Side-chain choices in a nanobody against a thioesterase domain

The target is a thioesterase domain-containing protein from Pseudomonadota, possibly a single domain of the full protein. The site consists mainly of loops, together with a helix that presents aromatic side chains.

Target sequence: MAIWFTDYSDLDLNQGYVGLDKHLEIEFLELGEDYLRAKMPVNENTKQPMGLLHGGASCVLAESVASFAAFLCIDPKLKTVVGLNLYASHLKSAKSGYVFGKAKPKHIGKSTSVWEVEITNEKDELITLVEFTAMHKDIKK

Starting nanobody sequence: QLQLVESGGGLVQAGGSMRLSCAASRNLLLWEVGWHRQAPGKQRELVAKIDRRDIEYADSVKGRFTISRDNTKNTVYLQMNSLKVEDTAVYYCAALNLQRGVEYWGQGTQVTVSS

Backbone model:
């Protein structure tokens, strides 16, 4: 049983690729029945000064994957998604390669949704754990 | 990046029919696609748009034009019947991404309706 607004099995997850997601080279990988996955490289644009993945870049990955997952749960003709809050615990550093964000729902309501994002390295070790709250805003006036 | 390529334009006699195609380089799910036209000396105007199954037409073309989409071919069509000289314009395909709000345009195809 999929949680999405409609059948998105043919969706190109990376269409409209602009802005911060493009700058950080965030790439959406897979839309499952109840999750969305994306990846982000550990490179010059995502590292902090000491050469480790910047915790803020991990937050961008989490926000992007969770907010898109939330958007896929609403009627896009009637509503849009904005971030309400994000809480992150940075548990392990990363120096190279890729990190992967997987957003799963904790709550999907009419006005809000809450998502857990697990960010992992290439060895499937947890790097950052995020709770993200999306607000579902009306766009028709 | 989304590329849109229009085809099917040309010269047609008044009262005739013509079908325009807009081929997209990517799947159009989560995109609103529309046809716009710009006649000589006039501003660009919306002709028809389609969002999955919601369809809107300009009053000037209602009953004569039909927009449709084929998701398996990533293509949107404009069937134009009972053409009038006033329909002469460059016709543009445009797509708006519903998630990100970005918009892409084709380069246009000329439709000329002769009396």
């Amino acid at each position: 049983m999929a949680i999405w607004f409609t059948d998105y099995s043919d969706l190109d997850l990376n269409q409209g690729y602009v802005g911060l997601d493009k700058h950080l080279e965030i790439e959406f990988l897979e839309l499952g029945e109840d999750y969305l996955r994306a990846k982000m490289p550990v490179n010059e644009n995502t590292k902090q000064p000491m050469g480790l993945l910047h915790g803020g870049a991990s937050c961008v990955l989490a926000e992007s994957v969770a907010s898109f997952a939330a958007f896929l749960c609403i009627d896009p003709k009637l509503k849009t998604v904005v971030g309400l809050n994000l809480y992150a615990s940075h548990l392990k550093s990363a120096k190279s390669g890729y990190v992967f964000g997987k957003a799963k729902p904790k709550h999907i309501g009419k006005s809000t949704s809450v998502w857990e994002v697990e960010i992992t390295n290439e060895k499937d070790e947890l790097i950052t754990l995020v709770e993200f709250t999306a607000m579902h805003k009306d766009i028709k006036k | 990046q989304l590329q849109l390529v229009e085809s099917g334009g040309g010269l047609v006699q008044a009262g005739g029919s013509m079908r325009l195609s807009c081929a997209a380089s990517r799947n159009l799910l989560l995109w609103e696609v529309g046809w716009h036209r710009q006649a000589p000396g006039k501003q660009r105007e919306l002709v028809a748009k389609i969002d999955r199954r919601d369809i809107e037409y300009a009053d000037s073309v209602k009953g004569r034009f039909t927009i449709s989409r084929d998701n398996t071919k990533n293509t949107v069509y404009l069937q134009m019947n009972s053409l009038k000289v006033e329909d002469t314009a460059v016709y543009y395909c445009a797509a708006l991404n519903l998630q990100r709000g970005v918009e892409y345009w084709g380069q246009g195809t000329q439709v000329t309706v002769s009396s």

Residues are numbered sequentially along each chain, not by an antibody scheme. All structures and effects on binding are a prediction model's estimates, not measurements.

At the start, the binder's CDR1 lies against the target loop from Tyr8 to Gly16, CDR2 reaches target Thr6 and Lys77, and CDR3 covers a surface that includes target Gly16, Val18, Phe68, Phe71 and Pro76. Each design makes one mutation in the reference, the best design so far, and is compared with it.

Does Q99R, in CDR3, damage binding to the target?

Result: It does; predicted binding suffers, and the starting design remains the reference. Binder Gln99 rests against target Phe68 and Phe71, whereas the arginine variant cannot be placed reliably. A long, charged side chain may be a poor match for this aromatic patch.

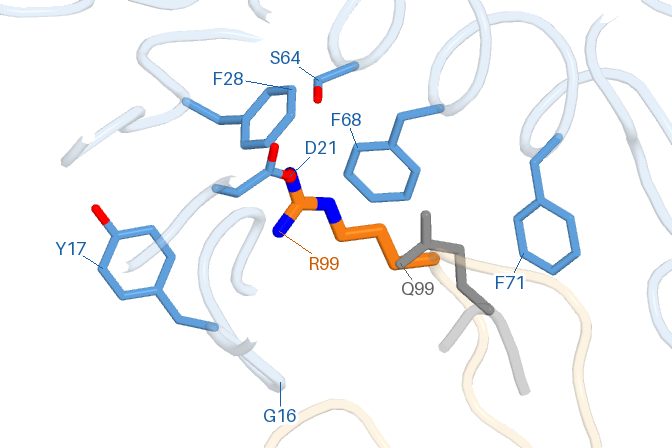
Q99R near target Asp21, Phe68 and Phe71, with the old side chain gray, the new one orange and target residues blue. Dashes in these pictures mark polar contacts in a single prediction; only those that persist from model to model count as bonds in the text.

What is the expected affinity change for L28Y, in CDR1?

Result: A decrease, so the leucine stays. Binder Leu28 only grazes target Gln15, and the tyrosine variant has no dependable bound structure. So slight a contact does not explain the loss.

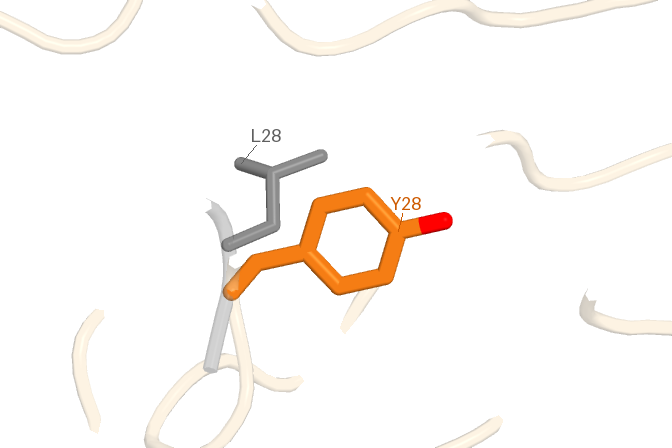
L28Y, with no target residue near enough to be drawn.

What impact does N97W, in CDR3, have on binding strength?

Result: Predicted binding strength falls sharply, and the mutation is dropped. Binder Asn97 lightly touches target Gln15 and Gly16. With tryptophan the binding mode becomes uncertain, perhaps because its fused rings need more room than this spot offers.

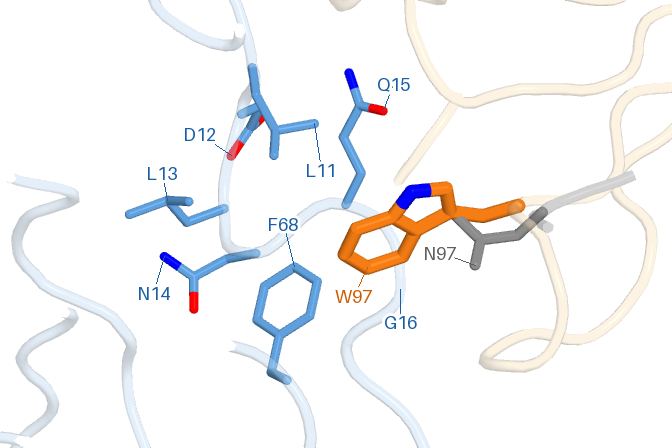
N97W with the target loop from Leu11 to Gly16 and target Phe68.

Does L98W, in CDR3, weaken or strengthen binding?

Result: It greatly weakens modelled binding, and the reference stands. Binder Leu98 sits against target Pro76, a simple nonpolar contact. The variant yields no convincing complex, which suggests that a hydrophobic side chain here must also have a suitable size and shape.

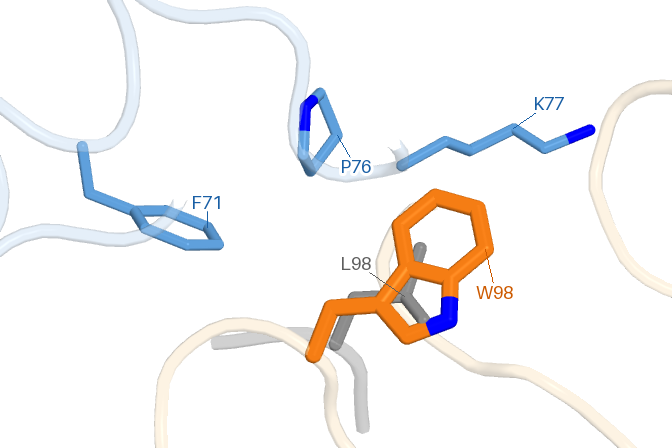
L98W beside target Phe71, Pro76 and Lys77.

Is binding harmed by D51Y, in CDR2?

Result: It isn't; predicted binding improves, and this design becomes the reference. Binder Asp51 touches target Lys77, while Tyr51 lies against both Lys77 and Pro76. The ring plausibly offers a broader surface to the proline and the lysine's hydrocarbon stem.

Other contacts shift too and may contribute. The salt bridge to target Lys77 passes from binder Asp54 to Glu32, binder Gln1 gains a hydrogen bond to the backbone of target Gly16, and binder Leu29 trades target Tyr8 for Asp10.

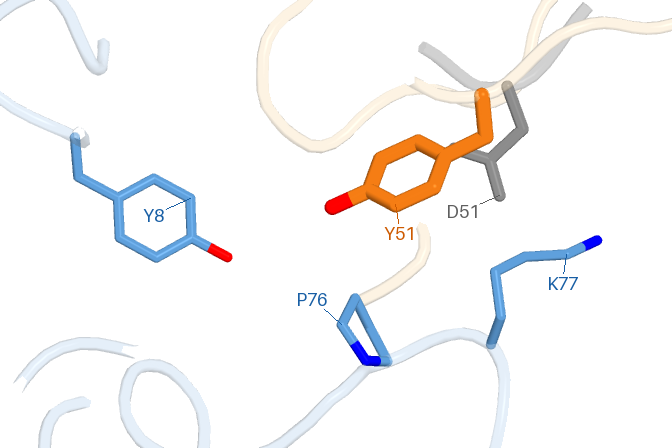
D51Y with target Tyr8, Pro76 and Lys77.

How is affinity expected to change with R52T, in CDR2?

Result: It drops steeply, so the arginine is kept. Binder Arg52 lies against target Thr6 and hydrogen bonds to it. The variant's position on the target is unresolved, but threonine is probably too short to make the same contacts.

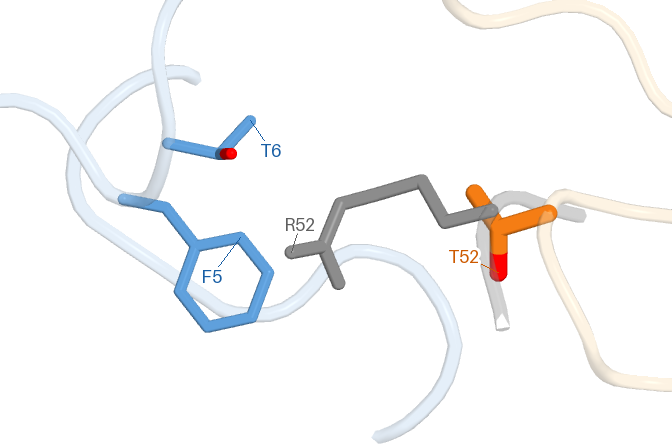
R52T near target Phe5 and Thr6.

What does L30E, in CDR1, do to binding strength?

Result: Computed binding strength decreases greatly, and the reference is unchanged. Binder Leu30 nestles among target Tyr8, Leu11, Phe68 and Phe71, and no trustworthy complex emerges with glutamate. The likely reason is the cost of taking a charge out of water and placing it among nonpolar groups.

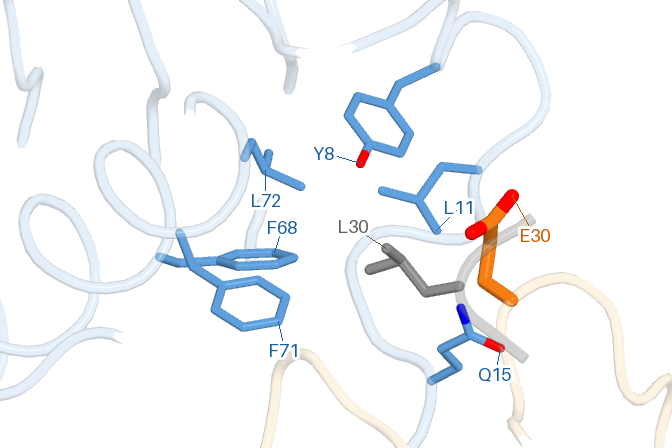
L30E among target Tyr8, Leu11, Phe68 and Phe71.

Is binding weaker or stronger with L98K, in CDR3?

Result: It is predicted to be much weaker, so Leu98 stays. Lysine puts a flexible, charged side chain where leucine meets target Pro76, and the model cannot settle on a bound arrangement. Taken with L98W, this points to a preference for a moderately sized nonpolar residue.

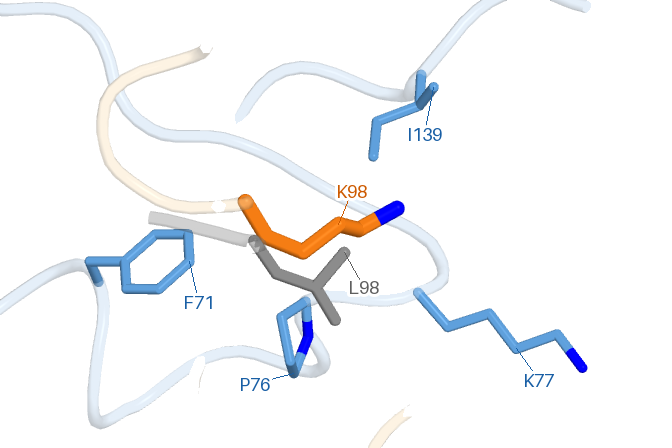
L98K with target Phe71, Pro76, Lys77 and Ile139.

Does D54F, in CDR2, damage binding?

Result: It does; predicted binding suffers badly, and the mutation is set aside. In the current reference, binder Asp54 only brushes target Lys77, and the variant has no reliable placement. The contacts do not account for so large an effect, though removing a negative charge near the lysine could play a part.

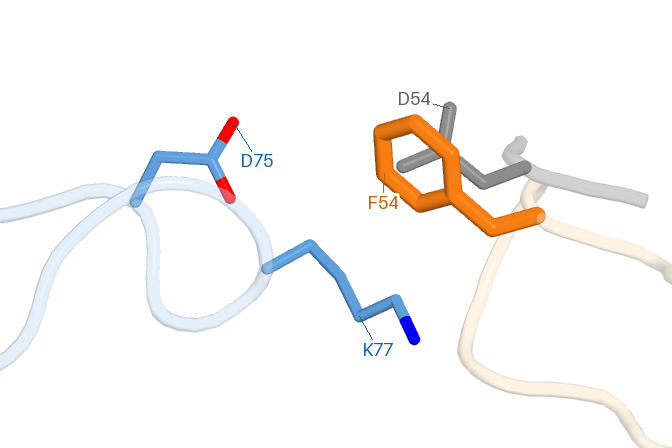
D54F near target Asp75 and Lys77.

What affinity change should we expect from L29R, in CDR1?

Result: A large predicted decrease, so the leucine remains. Binder Leu29 leans on target Asp10 and Leu11. Arginine could in principle pair with the aspartate, but no credible complex supports that idea. Leucine's compact, nonpolar fit may matter more.

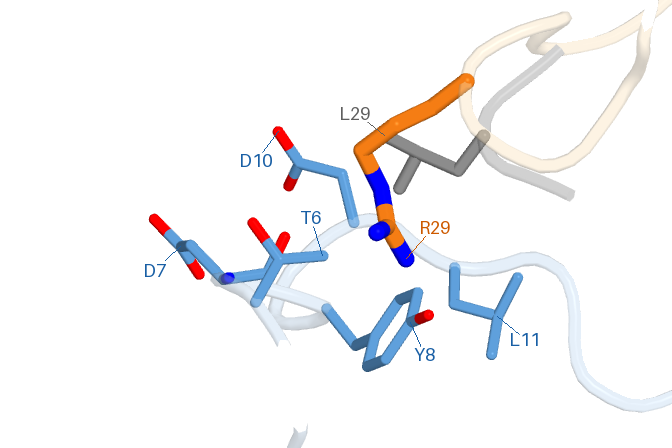
L29R, laid onto the earlier design's pose, with target Asp7, Tyr8, Asp10 and Leu11.

How does L29F, at the same position, affect binding strength?

Result: Modelled binding strength falls a long way, and the reference holds. Phenylalanine preserves the nonpolar character of the side chain facing target Asp10 and Leu11, yet the binder's position is again uncertain. Shape therefore seems to count as well as polarity.

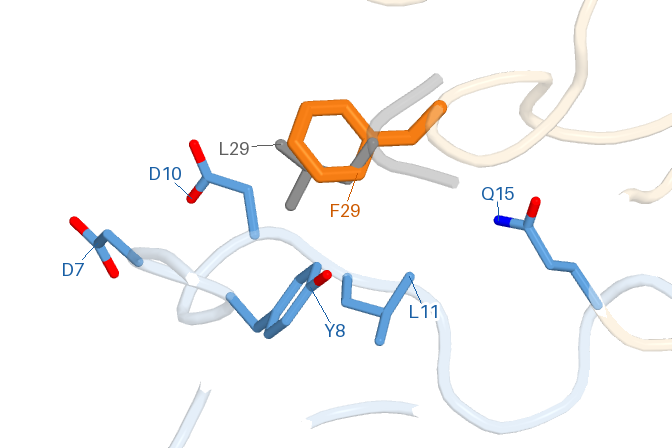
L29F with target Tyr8, Asp10, Leu11 and Gln15.

Does L30F, in CDR1, weaken or strengthen binding?

Result: It severely weakens predicted binding and is not kept. An aromatic ring might seem at home where binder Leu30 meets target Tyr8, Leu11, Phe68 and Phe71, but the variant gives no well-defined complex. The cluster may be too tight for a larger, rigid group.

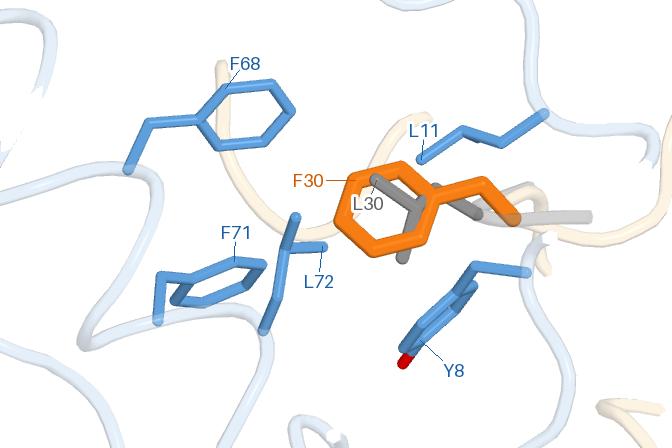
L30F among target Tyr8, Leu11, Phe68, Phe71 and Leu72.

Does W31N, in CDR1, impair binding?

Result: It doesn't; predicted binding improves greatly, and this design, which also carries D51Y, becomes the reference. In the previous reference, binder Trp31 simply rests against target Gln15, whereas Asn31 hydrogen bonds to it. Binder Asn97 also gains a hydrogen bond to Gln15, and binder Leu2 and Tyr104 come into contact with it.

In exchange, binder Gln1 loses its bond to target Gly16, binder Arg26 leaves target Gln15, and binder Leu30 leaves target Phe71. One reading is that the small amide both complements the glutamine and lets other binder residues close around it.

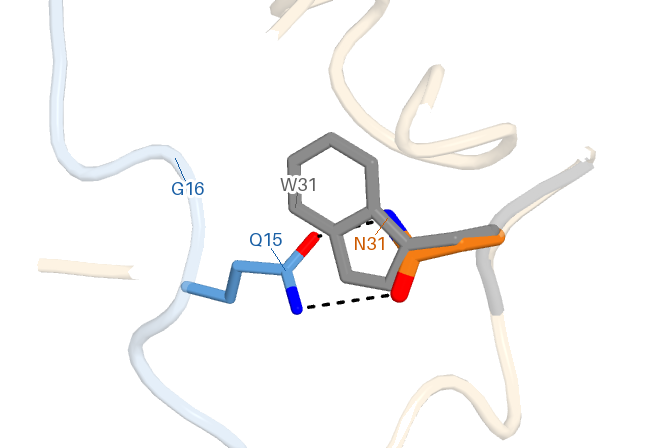
W31N beside target Gln15 and Gly16.

What is the expected affinity change for N97H, in CDR3?

Result: None to speak of, so the reference keeps Asn97. Histidine touches target Gln15 without the asparagine's hydrogen bond, while binder Leu30 regains target Phe71. These changes may offset each other. A modest ring appears tolerable here, although the comparison with tryptophan is imperfect because the reference has changed.

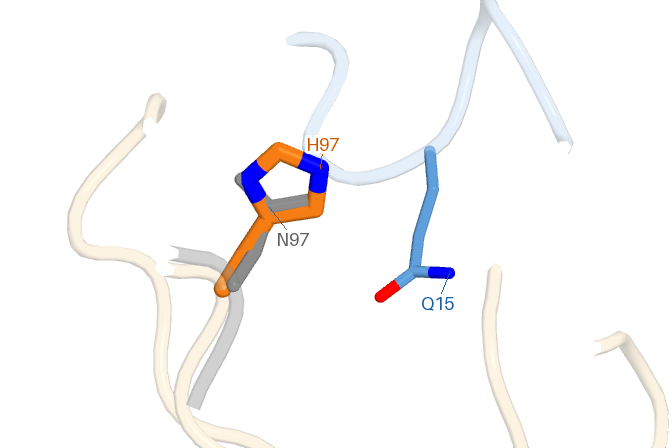
N97H next to target Gln15.

What impact does Q99Y, in CDR3, have on binding strength?

Result: Computed binding strength increases, and the mutation joins the reference. Like the glutamine, binder Tyr99 contacts target Phe68 and Phe71, but it adds a hydrogen bond to the backbone of Phe68. Binder Leu30 returns to target Phe71, while binder Arg100 loses its bond to the backbone of target Gly16. An uncharged ring with a hydroxyl tip plausibly suits this aromatic patch better than glutamine or arginine.

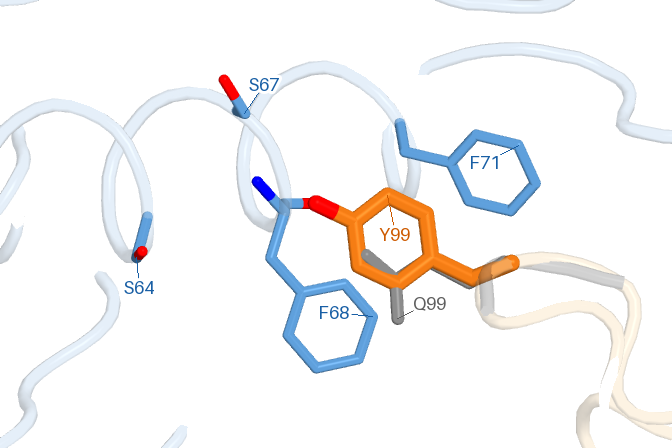
Q99Y with target Ser64, Ser67, Phe68 and Phe71.

In this new reference, does L29F weaken or strengthen binding?

Result: It weakens predicted binding, and Leu29 is retained. The leucine now touches target Tyr8, Asp10 and Leu11, while phenylalanine reaches only Asp10 and Leu11. The penalty is milder than before, but both comparisons suggest that the branched side chain fits this loop better than a flat ring.

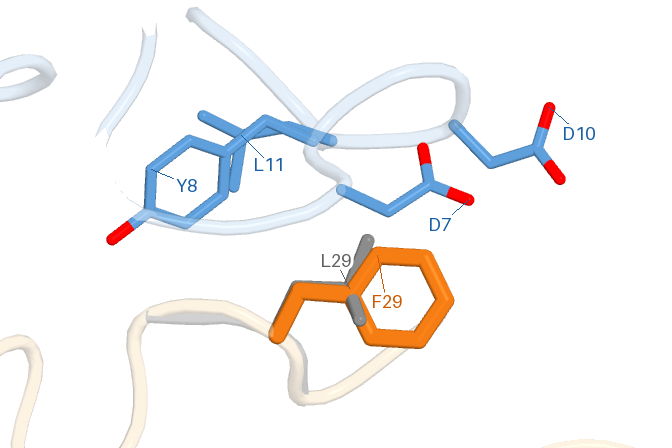
L29F with target Asp7, Tyr8, Asp10 and Leu11.

The best design of the series carries W31N, D51Y and Q99Y. It ranks far above the start in predicted binding, and its interface is modelled with confidence.

Final sequence: QLQLVESGGGLVQAGGSMRLSCAASRNLLLNEVGWHRQAPGKQRELVAKIYRRDIEYADSVKGRFTISRDNTKNTVYLQMNSLKVEDTAVYYCAALNLYRGVEYWGQGTQVTVSS

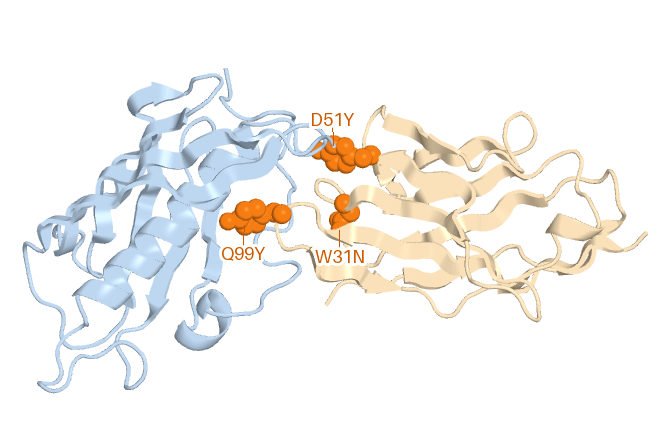
The final complex, with the target pale blue, the binder pale orange and the side chains that differ from the start as orange spheres.

What, then, does this target want from a binder? On its nonpolar surfaces, the predictions favor leucine at binder positions 29, 30 and 98: Leu29 against target Tyr8 and Leu11, Leu30 against target Tyr8, Phe68 and Phe71, and Leu98 against target Pro76. They favor tyrosine at binder position 51, across target Pro76 and Lys77, and at position 99, on the two phenylalanines of the target helix.

Around target Gln15, the predictions favor compact polar side chains, with asparagine at binder position 31 and asparagine or histidine at 97. They also favor keeping binder Arg52, which reaches target Phe5 and Thr6, along with binder Asp54 and Leu28, whose roles are less clear. Modelled salt bridges from binder Arg26 to target Asp12 and from binder Glu32 to target Lys77 add to the interface, though no design tests them directly.

The changes to avoid, by these predictions, are charged or bulky aromatic replacements for the three interface leucines, tryptophan at binder positions 31 and 97, arginine at 99, a short side chain at 52, and aromatic rings at 28 and 54.